# Editing a nanobody against a Planctomycetia DUF1795 protein

The starting design is a nanobody modelled against a DUF1795 domain-containing protein from Planctomycetia, which it meets with all three CDR loops and part of its framework. Every structure and binding outcome here comes from computation, not experiment.

Target sequence: MSASYEKFGVRFLYPENWAVAEEQLNEWPRSVSVQSPTGAYWELQVYPSRMSPVRLTNEVLEAMRQIYTDIESKAVTEDLWSVTAKGYDLDFFCLDFLITCSVRCFRVGSRTCLLTCQAESREFESQQAVFAAITKSLLDNA

Starting nanobody: QVQLVESGGGLVQPGRSLRLSCAASGYIPIIGRMAWYRQAPGKQRELVASISIVGIALYADSVKGRFTISRDNGKNTVYLQMNSLKPEDTAVYYCNVNSPDYWGQGTQVTVSS

Structure prediction before any mutation:
Amino acid sequence: MSASYEKFGVRFLYPENWAVAEEQLNEWPRSVSVQSPTGAYWELQVYPSRMSPVRLTNEVLEAMRQIYTDIESKAVTEDLWSVTAKGYDLDFFCLDFLITCSVRCFRVGSRTCLLTCQAESREFESQQAVFAAITKSLLDNA
Amino acid sequence: QVQLVESGGGLVQPGRSLRLSCAASGYIPIIGRMAWYRQAPGKQRELVASISIVGIALYADSVKGRFTISRDNGKNTVYLQMNSLKPEDTAVYYCNVNSPDYWGQGTQVTVSS
Repeated sequence: MSASYEKFGVRFLYPENWAVAEEQLNEWPRSVSVQSPTGAYWELQVYPSRMSPVRLTNEVLEAMRQIYTDIESKAVTEDLWSVTAKGYDLDFFCLDFLITCSVRCFRVGSRTCLLTCQAESREFESQQAVFAAITKSLLDNA
Repeated sequence: QVQLVESGGGLVQPGRSLRLSCAASGYIPIIGRMAWYRQAPGKQRELVASISIVGIALYADSVKGRFTISRDNGKNTVYLQMNSLKPEDTAVYYCNVNSPDYWGQGTQVTVSS
């Protein structure tokens, strides 16, 4: 069973037992996330203008390196159905758990989307299809 | 369960600085956005700043350029550096992690001459 989110020009479907969180700020970028009961996390940030995906994702990587000195990164270019995304696959430790994080940035019309999917690494593997389905539903409505 | 403990509040003169800390006790390895909210008497609780696990920070217009949110590597701790404090910043400041919501007890910040 799925639920829908639709605000600020963004629509996507997500599992109904996942919790939605959004920031209540009067400015950009806008942020919305959905989180599974087991800690899988899908987050979308929307920028109101065209941004360089490479520059934005490099800023993310540099910020992550300041937080997680043991972080491992791999640059990725990936076709996501209707867009080509750039970003990183990241692995790092948090509280003795190995975390996998996927960062992708792509343009949709006049806007730029920064997509972050993360979970403990075993959970990430088990939730990949769900992350992909949420992302596909986002892009199908773009 | 996540338990959040704030510290660092107090009484200061306008123009001075304070640094708030919030430690999240860690049974859960995934920490989504960590945030600071504040609530002044008779007002609604408002978001002050938030920071994602990938380091992206958002700020309310009223604090932009004066406050800085950060998170400490590996400690499940979020900080709020508050510079150039104004009487309007007087409030109880609450630490939050996102969905499901976990909230700290709050720490009082009072800015007055």

Numbering is sequential along each chain, and residues belong to the nanobody unless marked as the target's.

In CDR1, Pro29 and Ile30 rest on target Phe97 and Ile99, while Arg33 forms salt bridges with target Glu23 and Glu43. CDR2 sets Val54 and Ile56 against a helix at target Val60, and CDR3's Asn98 touches target Ala21. Framework Lys64 pairs with target Glu27.

## Valine in place of Ile53

Ile53 in CDR2 rests against target Phe92 and Gln118. Does losing one carbon matter?

The candidate ranks about the same and is not kept. Valine meets target Tyr41 and Thr116 instead, perhaps trading one patch of packing for another.

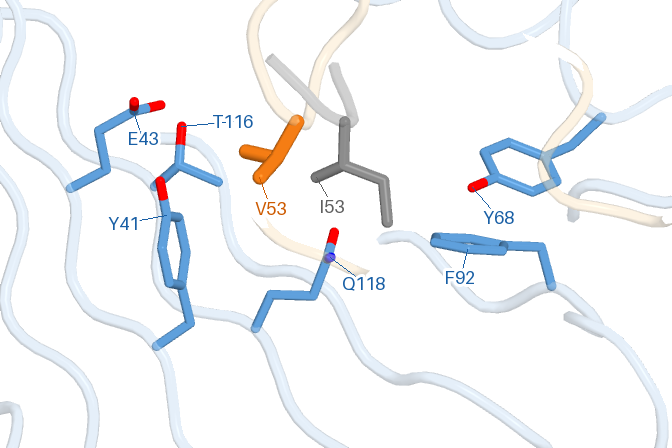
Valine (orange) in place of Ile53 (gray), with target Tyr41, Phe92, Thr116 and Gln118 in blue. These views use one predicted model apiece and draw its polar contacts as dashes; some don't hold up in repeat predictions, and the text doesn't count them.

## Arginine in place of Ser99

Ser99 in CDR3 only grazes target Ala21 and Gln35. What does a long, charged side chain do here?

Predicted affinity decreases, so serine stays. No reliable pose emerges, but arginine may be hard to accommodate against these uncharged strand residues.

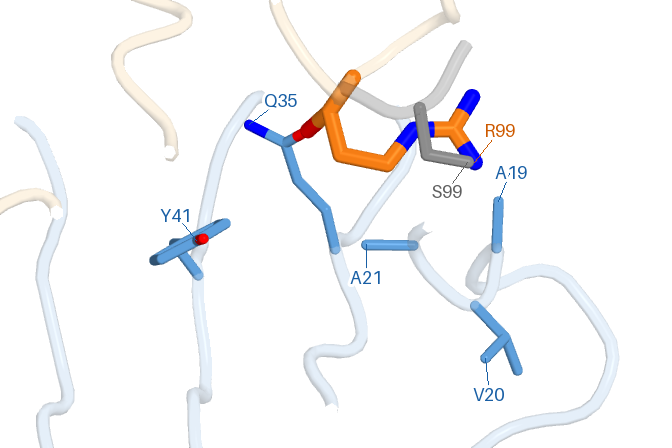
Arginine in place of Ser99, near target Ala21 and Gln35.

## Glycine in place of Pro29, isoleucine in place of Val54, glutamine in place of Pro100

Pro29 touches target Phe97, Val54 meets target Val60 and Met64, and CDR3's Pro100 brushes target Gln35. How does editing all three loops fare?

The candidate ranks better and becomes the current lead. In a shifted pose, Gly29's backbone hydrogen-bonds to target Gln118, Ile54 lies on target Glu59 and Val60, and Gln100 remains peripheral. Arg33 loses target Glu43. Removing prolines may let the loops resettle, though no edit can be credited alone.

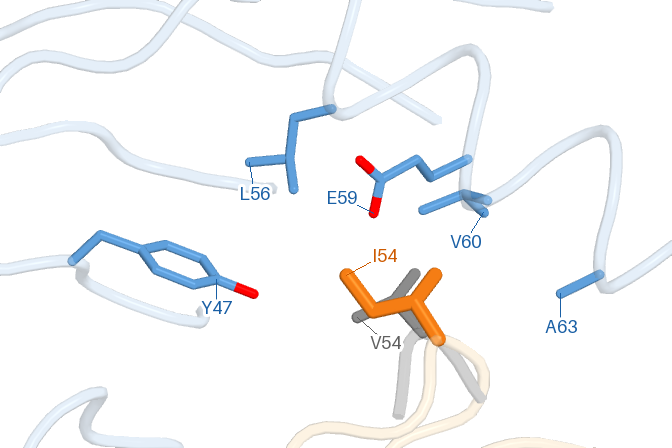
Isoleucine in place of Val54, superimposed beside target Glu59 and Val60.

## Alanine in place of Gly26, glycine in place of Ile56

Gly26 in CDR1 skims target Leu95, and Ile56 now rests on target Pro29 and Tyr47. What follows from adding one side chain and deleting another?

Predicted affinity decreases sharply, and both edits are dropped. The pose is uncertain. Lost hydrophobic packing at 56 is a plausible cause, though alanine could also strain CDR1.

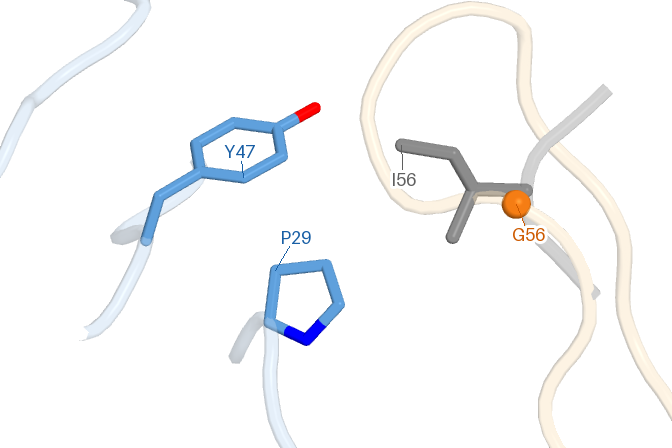
Glycine in place of Ile56, overlaid on the earlier pose by target Pro29 and Tyr47.

## Leucine in place of Tyr27, glutamine in place of Ser50

Tyr27 in CDR1 lies against target Cys94 and Ile99, while Ser50 in CDR2 hydrogen-bonds to target Glu23. How do the replacements compare?

They rank far worse and are discarded. The pose shifts, Leu27 finds no lasting partner, and Gln50 touches target Glu23 without the hydrogen bond. Arg33 also loses its salt bridge there, so either site could be responsible.

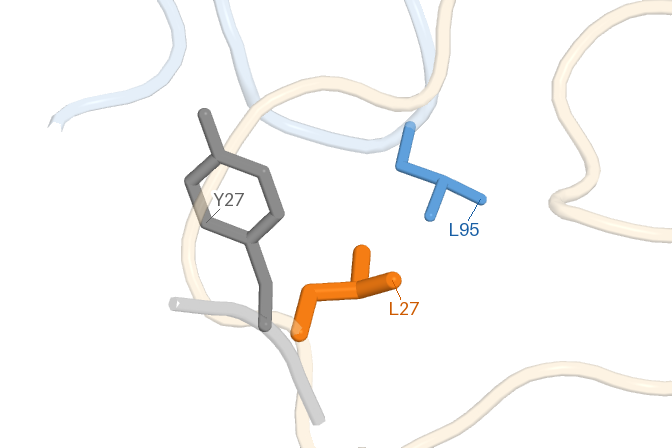
Leucine in place of Tyr27, superimposed near target Leu95.

## Alanine in place of Tyr27, aspartate in place of Ile28, phenylalanine in place of Tyr59

Tyr27 and Ile28 cover target Cys94, Phe97 and Ile99, while CDR2's Tyr59 hardly reaches target Leu25 and Glu27. What is the combined effect?

The predicted effect is strongly negative, leaving the lead unchanged. No dependable pose is found, but removing a ring and adding charge probably suits this nonpolar patch poorly.

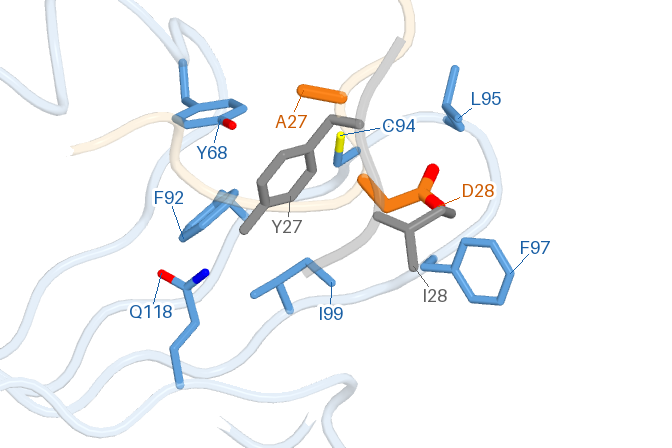
Alanine in place of Tyr27 and aspartate in place of Ile28, overlaid on the earlier pose by target Cys94, Phe97 and Ile99.

## Arginine in place of Ile28, valine in place of Ile31 and Ile54

Ile28 contacts target Phe97, Ile31 grazes target Gln118, and Ile54 meets target Glu59 and Val60. Are these isoleucines replaceable?

The set is computed to be highly unfavorable and is dropped. Its pose is unresolved. Charge beside target Phe97 is one suspect, although the smaller valines may contribute.

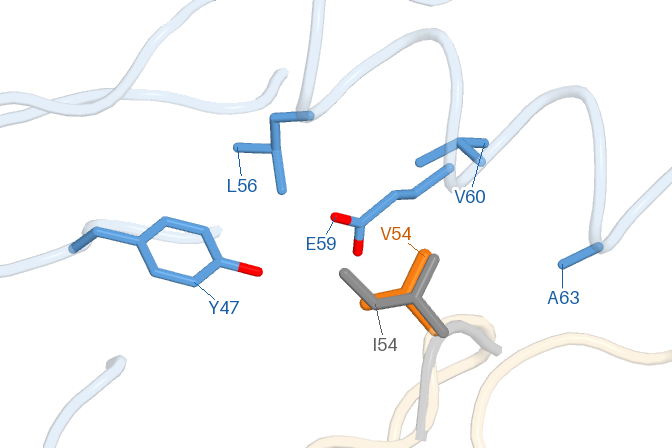
Valine in place of Ile54, overlaid on the earlier pose by target Glu59 and Val60.

## Aspartate in place of Tyr27, alanine in place of Leu58

Tyr27 sits on target Cys94 and Ile99, and CDR2's Leu58 on target Glu27. What happens when both shrink?

This candidate ranks far worse and is set aside. The nanobody docks differently, with Ala58 on target Leu25 and Asp27 lacking a stable contact. A carboxylate is probably a poor substitute for the ring.

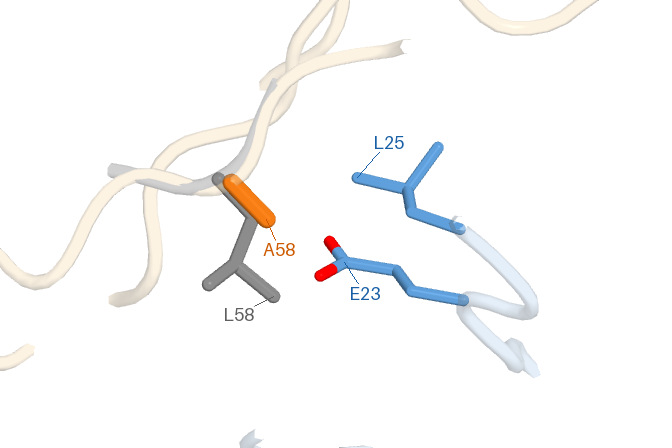
Alanine in place of Leu58, superimposed near target Glu23 and Leu25.

## Lysine in place of Arg33

Arg33 lies against target Glu23 and forms a salt bridge with it. Does the kind of cation matter?

Predicted affinity is essentially unchanged, and arginine stays. Lysine preserves the bridge, suggesting that charge is the main requirement.

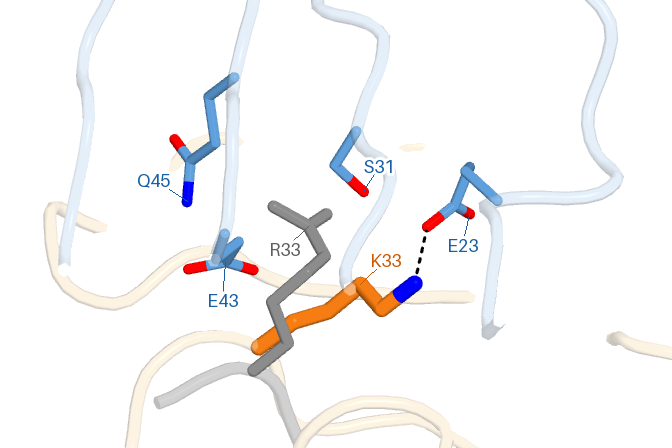
Lysine in place of Arg33, near target Glu23 and Glu43.

## Histidine in place of Ile30, serine in place of Tyr59

Ile30 touches target Tyr41, while Tyr59 skirts target Leu25 and Glu27. How do these polar replacements fare?

They are computed to be very unfavorable, and neither is kept. His30's backbone hydrogen-bonds to target Gln118, and Ser59 scarcely meets target Glu27. Position 30 may need an aliphatic group, or Tyr59 may support the nanobody's own fold.

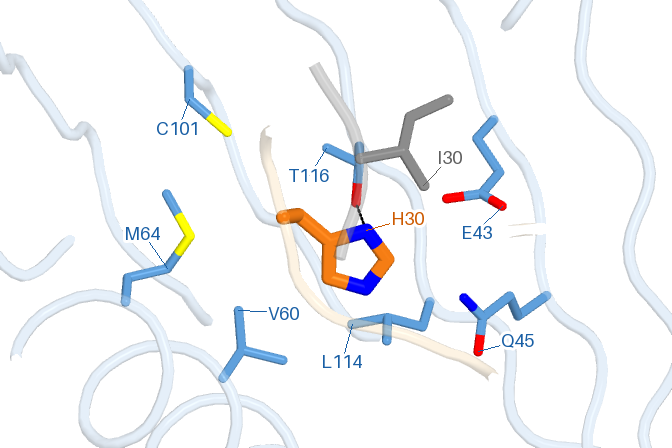
Histidine in place of Ile30, superimposed near target Met64, Cys101 and Thr116.

## Glutamine in place of Tyr27

Tyr27 contacts target Cys94 and Ile99. What does a neutral amide do there, with nothing else changed?

Predicted affinity decreases steeply, so tyrosine remains. No trustworthy pose results, but this lone edit suggests that the aromatic side chain matters, for packing or for shaping CDR1.

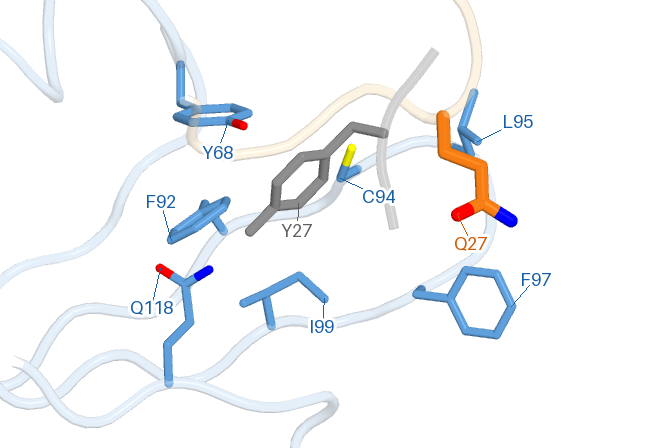
Glutamine in place of Tyr27, overlaid on the earlier pose by target Cys94 and Ile99.

## Serine in place of Ile53

In the current lead, Ile53 leans on target helix residues Ala63, Met64 and Ile67. How does a small polar residue compare?

It ranks far worse and is rejected, with no clear pose. Since valine is tolerated in the starting design, lost hydrophobic character is the likely cause.

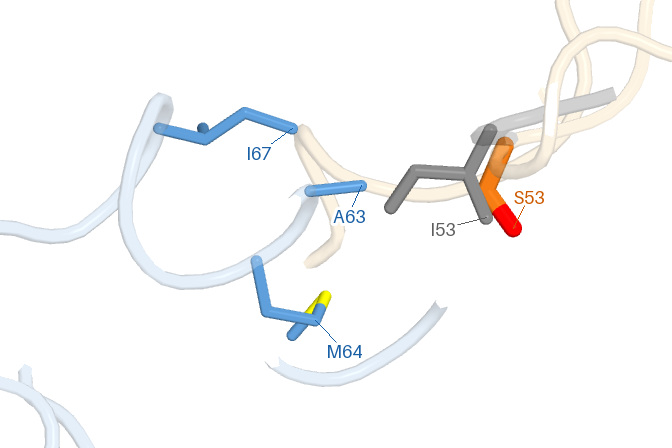
Serine in place of Ile53, overlaid on the earlier pose by target Ala63, Met64 and Ile67.

## Asparagine in place of Leu58, phenylalanine in place of Ser99

Leu58 touches target Glu27, and Ser99 only just reaches target Ala21. What if the first turns polar and the second aromatic?

The predicted effect is positive, and both edits carry forward. Asn58 meets target Leu25 and Glu27, while Phe99 spreads across target Ala21, Glu22 and Glu23. The ring plausibly covers unused surface, though asparagine's share is unknown.

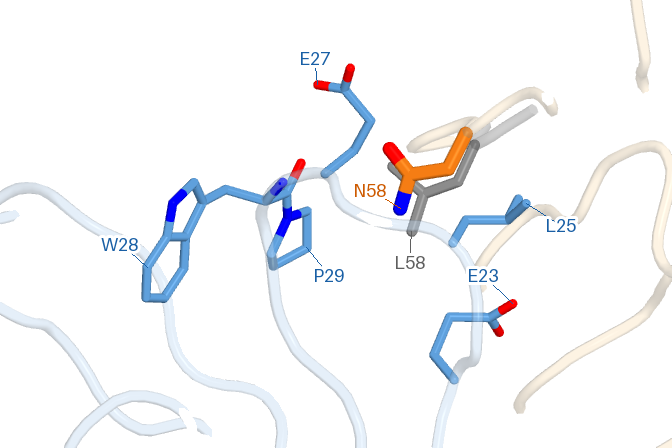
Asparagine in place of Leu58, near target Leu25 and Glu27.

## Threonine in place of Gly32

Gly32 in CDR1 has no consistent target partner. What does giving it a side chain do?

Predicted affinity increases, making this candidate the current lead. Thr32 hydrogen-bonds to target Glu43, and pairing with that strand carboxylate probably explains the gain. Asn58 also picks up a hydrogen bond to the backbone of target Pro29.

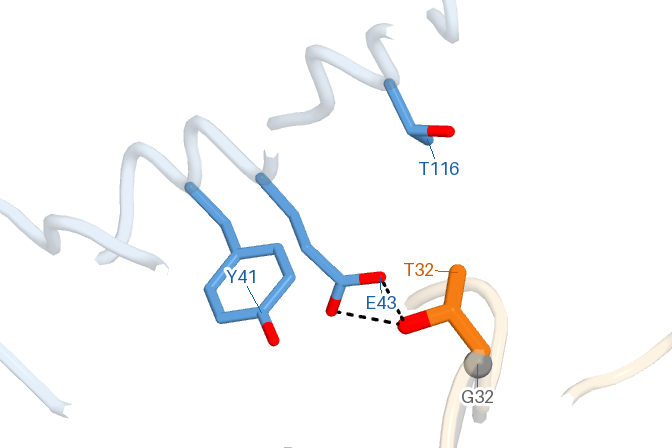
Threonine in place of Gly32, near target Tyr41, Glu43 and Thr116.

## Leucine in place of Ile30 and Ile53, threonine in place of Ser52

Ile30 now touches target Met64, Phe92 and Cys101, and its backbone bonds to target Gln118. Ser52 brushes target Gln45, and Ile53 meets target Val60, Ala63 and Met64. Do conservative edits register?

The trio is computed to be favorable and joins the lead. Leu30 retains target Met64 and Gln118, Leu53 rests on target Ala63, and Thr52 stays marginal. Framework Asn73 gains a hydrogen bond to target Gln66 as Asn58 loses its own. These contacts do not clearly explain the gain.

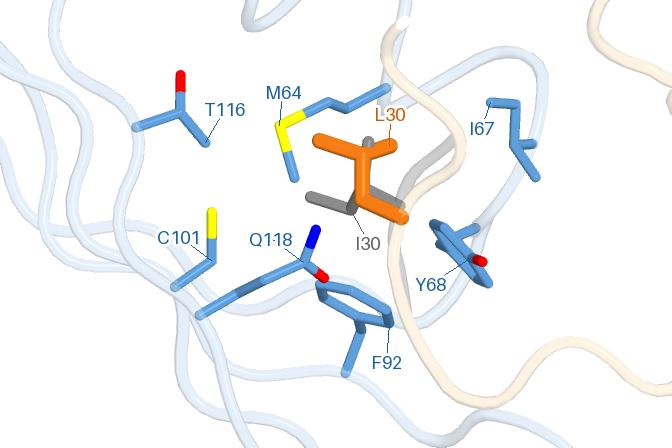
Leucine in place of Ile30, near target Met64, Phe92 and Gln118.

## Threonine in place of Ala57, valine in place of Phe99

Ala57 in CDR2 grazes target Glu27, while Phe99 spans target Ala21, Glu22, Glu23 and Ser33. How do two beta-branched residues fare?

The candidate ranks far worse, so the lead stands. Thr57 makes no persistent contact. Val99 keeps target Ala21 and Glu22 and bonds through its backbone to target Ser33, but misses target Glu23. Reduced coverage may be the cost, though threonine could share the blame.

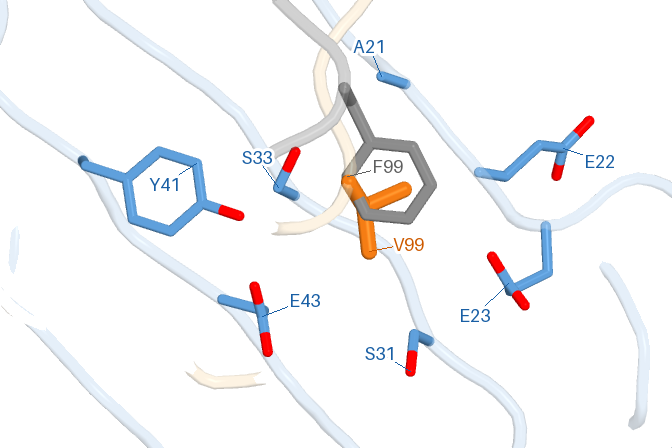
Valine in place of Phe99, near target Ala21, Glu22, Glu23 and Ser33.

## Phenylalanine in place of Gly29, tyrosine in place of Thr32 and Asn58

Gly29's backbone now hydrogen-bonds to target Tyr68, Thr32 bonds to target Glu43, and Asn58 touches target Leu25 and Glu27. What do three rings bring?

Their predicted effect is strongly negative, and none is kept. Tyr58 adds contacts with target Trp28 and Pro29, but Phe29 hardly engages, and positions 29, 30 and 32 lose their hydrogen bonds. The added bulk may unseat CDR1.

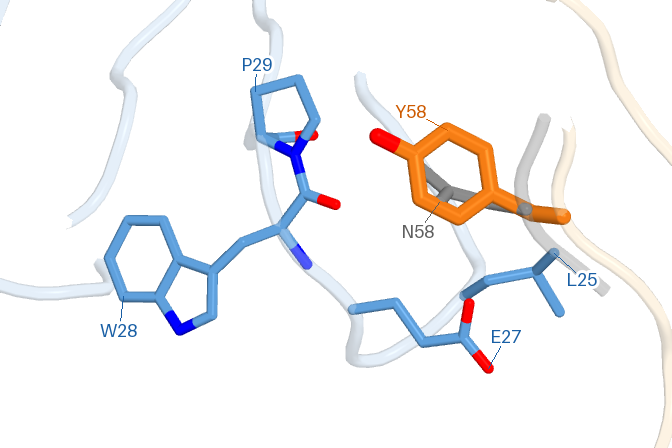
Tyrosine in place of Asn58, near target Leu25, Glu27, Trp28 and Pro29.

## Tyrosine in place of Ile56

Ile56 lies against target Pro29 and Tyr47. Does an aromatic side chain change anything?

The predicted effect is neutral, and isoleucine stays. Tyrosine touches the same pair, suggesting that either side chain supplies enough packing surface.

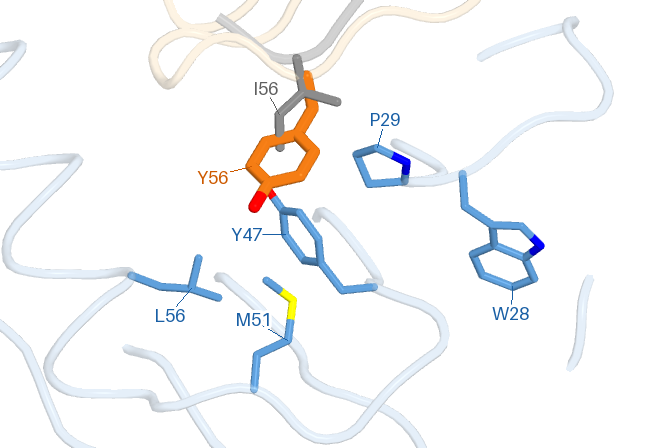
Tyrosine in place of Ile56, near target Pro29 and Tyr47.

## The resulting design

The best design ranks far better than the start and carries Gly29, Leu30, Thr32, Thr52, Leu53, Ile54, Asn58, Phe99 and Gln100. Its interface is predicted with confidence.

Final nanobody: QVQLVESGGGLVQPGRSLRLSCAASGYIGLITRMAWYRQAPGKQRELVASITLIGIANYADSVKGRFTISRDNGKNTVYLQMNSLKPEDTAVYYCNVNFQDYWGQGTQVTVSS

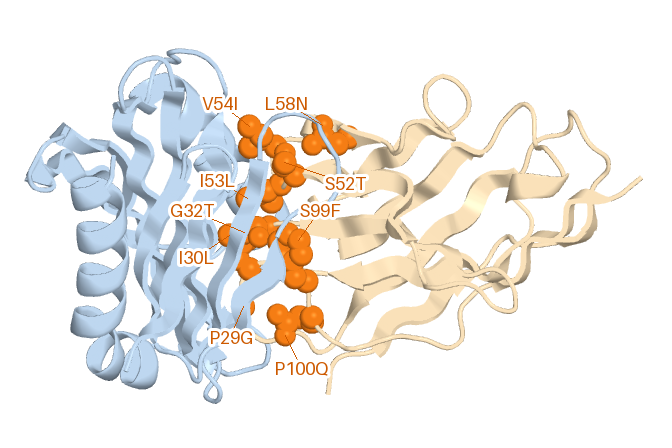
The final complex, with the target pale blue, the nanobody pale orange and side chains that differ from the start as orange spheres.

## What this target wants

The predictions favor hydrophobic CDR2 side chains along the target's helix: an aliphatic residue at 53 by target Ala63, and isoleucine at 54 by target Val60. Nearby, isoleucine or tyrosine at 56 covers target Pro29 and Tyr47.

In CDR1, they favor Tyr27, although it is not among the final model's firm contacts, along with Ile28 on target Phe97. Gly29 and Leu30 make backbone hydrogen bonds to target Tyr68 and Gln118. In CDR3, phenylalanine at 99 covers the stretch from target Ala21 to Glu23. Support for the choices at 28, 29, 30, 54 and 99 comes from combined edits and is less certain.

The target's acidic residues take polar partners in the models: Thr32 for target Glu43, Ser50 and arginine or lysine at 33 for target Glu23, and the unedited Lys64 for target Glu27.

The predictions disfavor glutamine at 27, serine at 53 and arginine at 99. Combined edits also caution against other nonaromatic residues at 27, charge at 28, glycine at 56, and bulky rings at 29 and 32.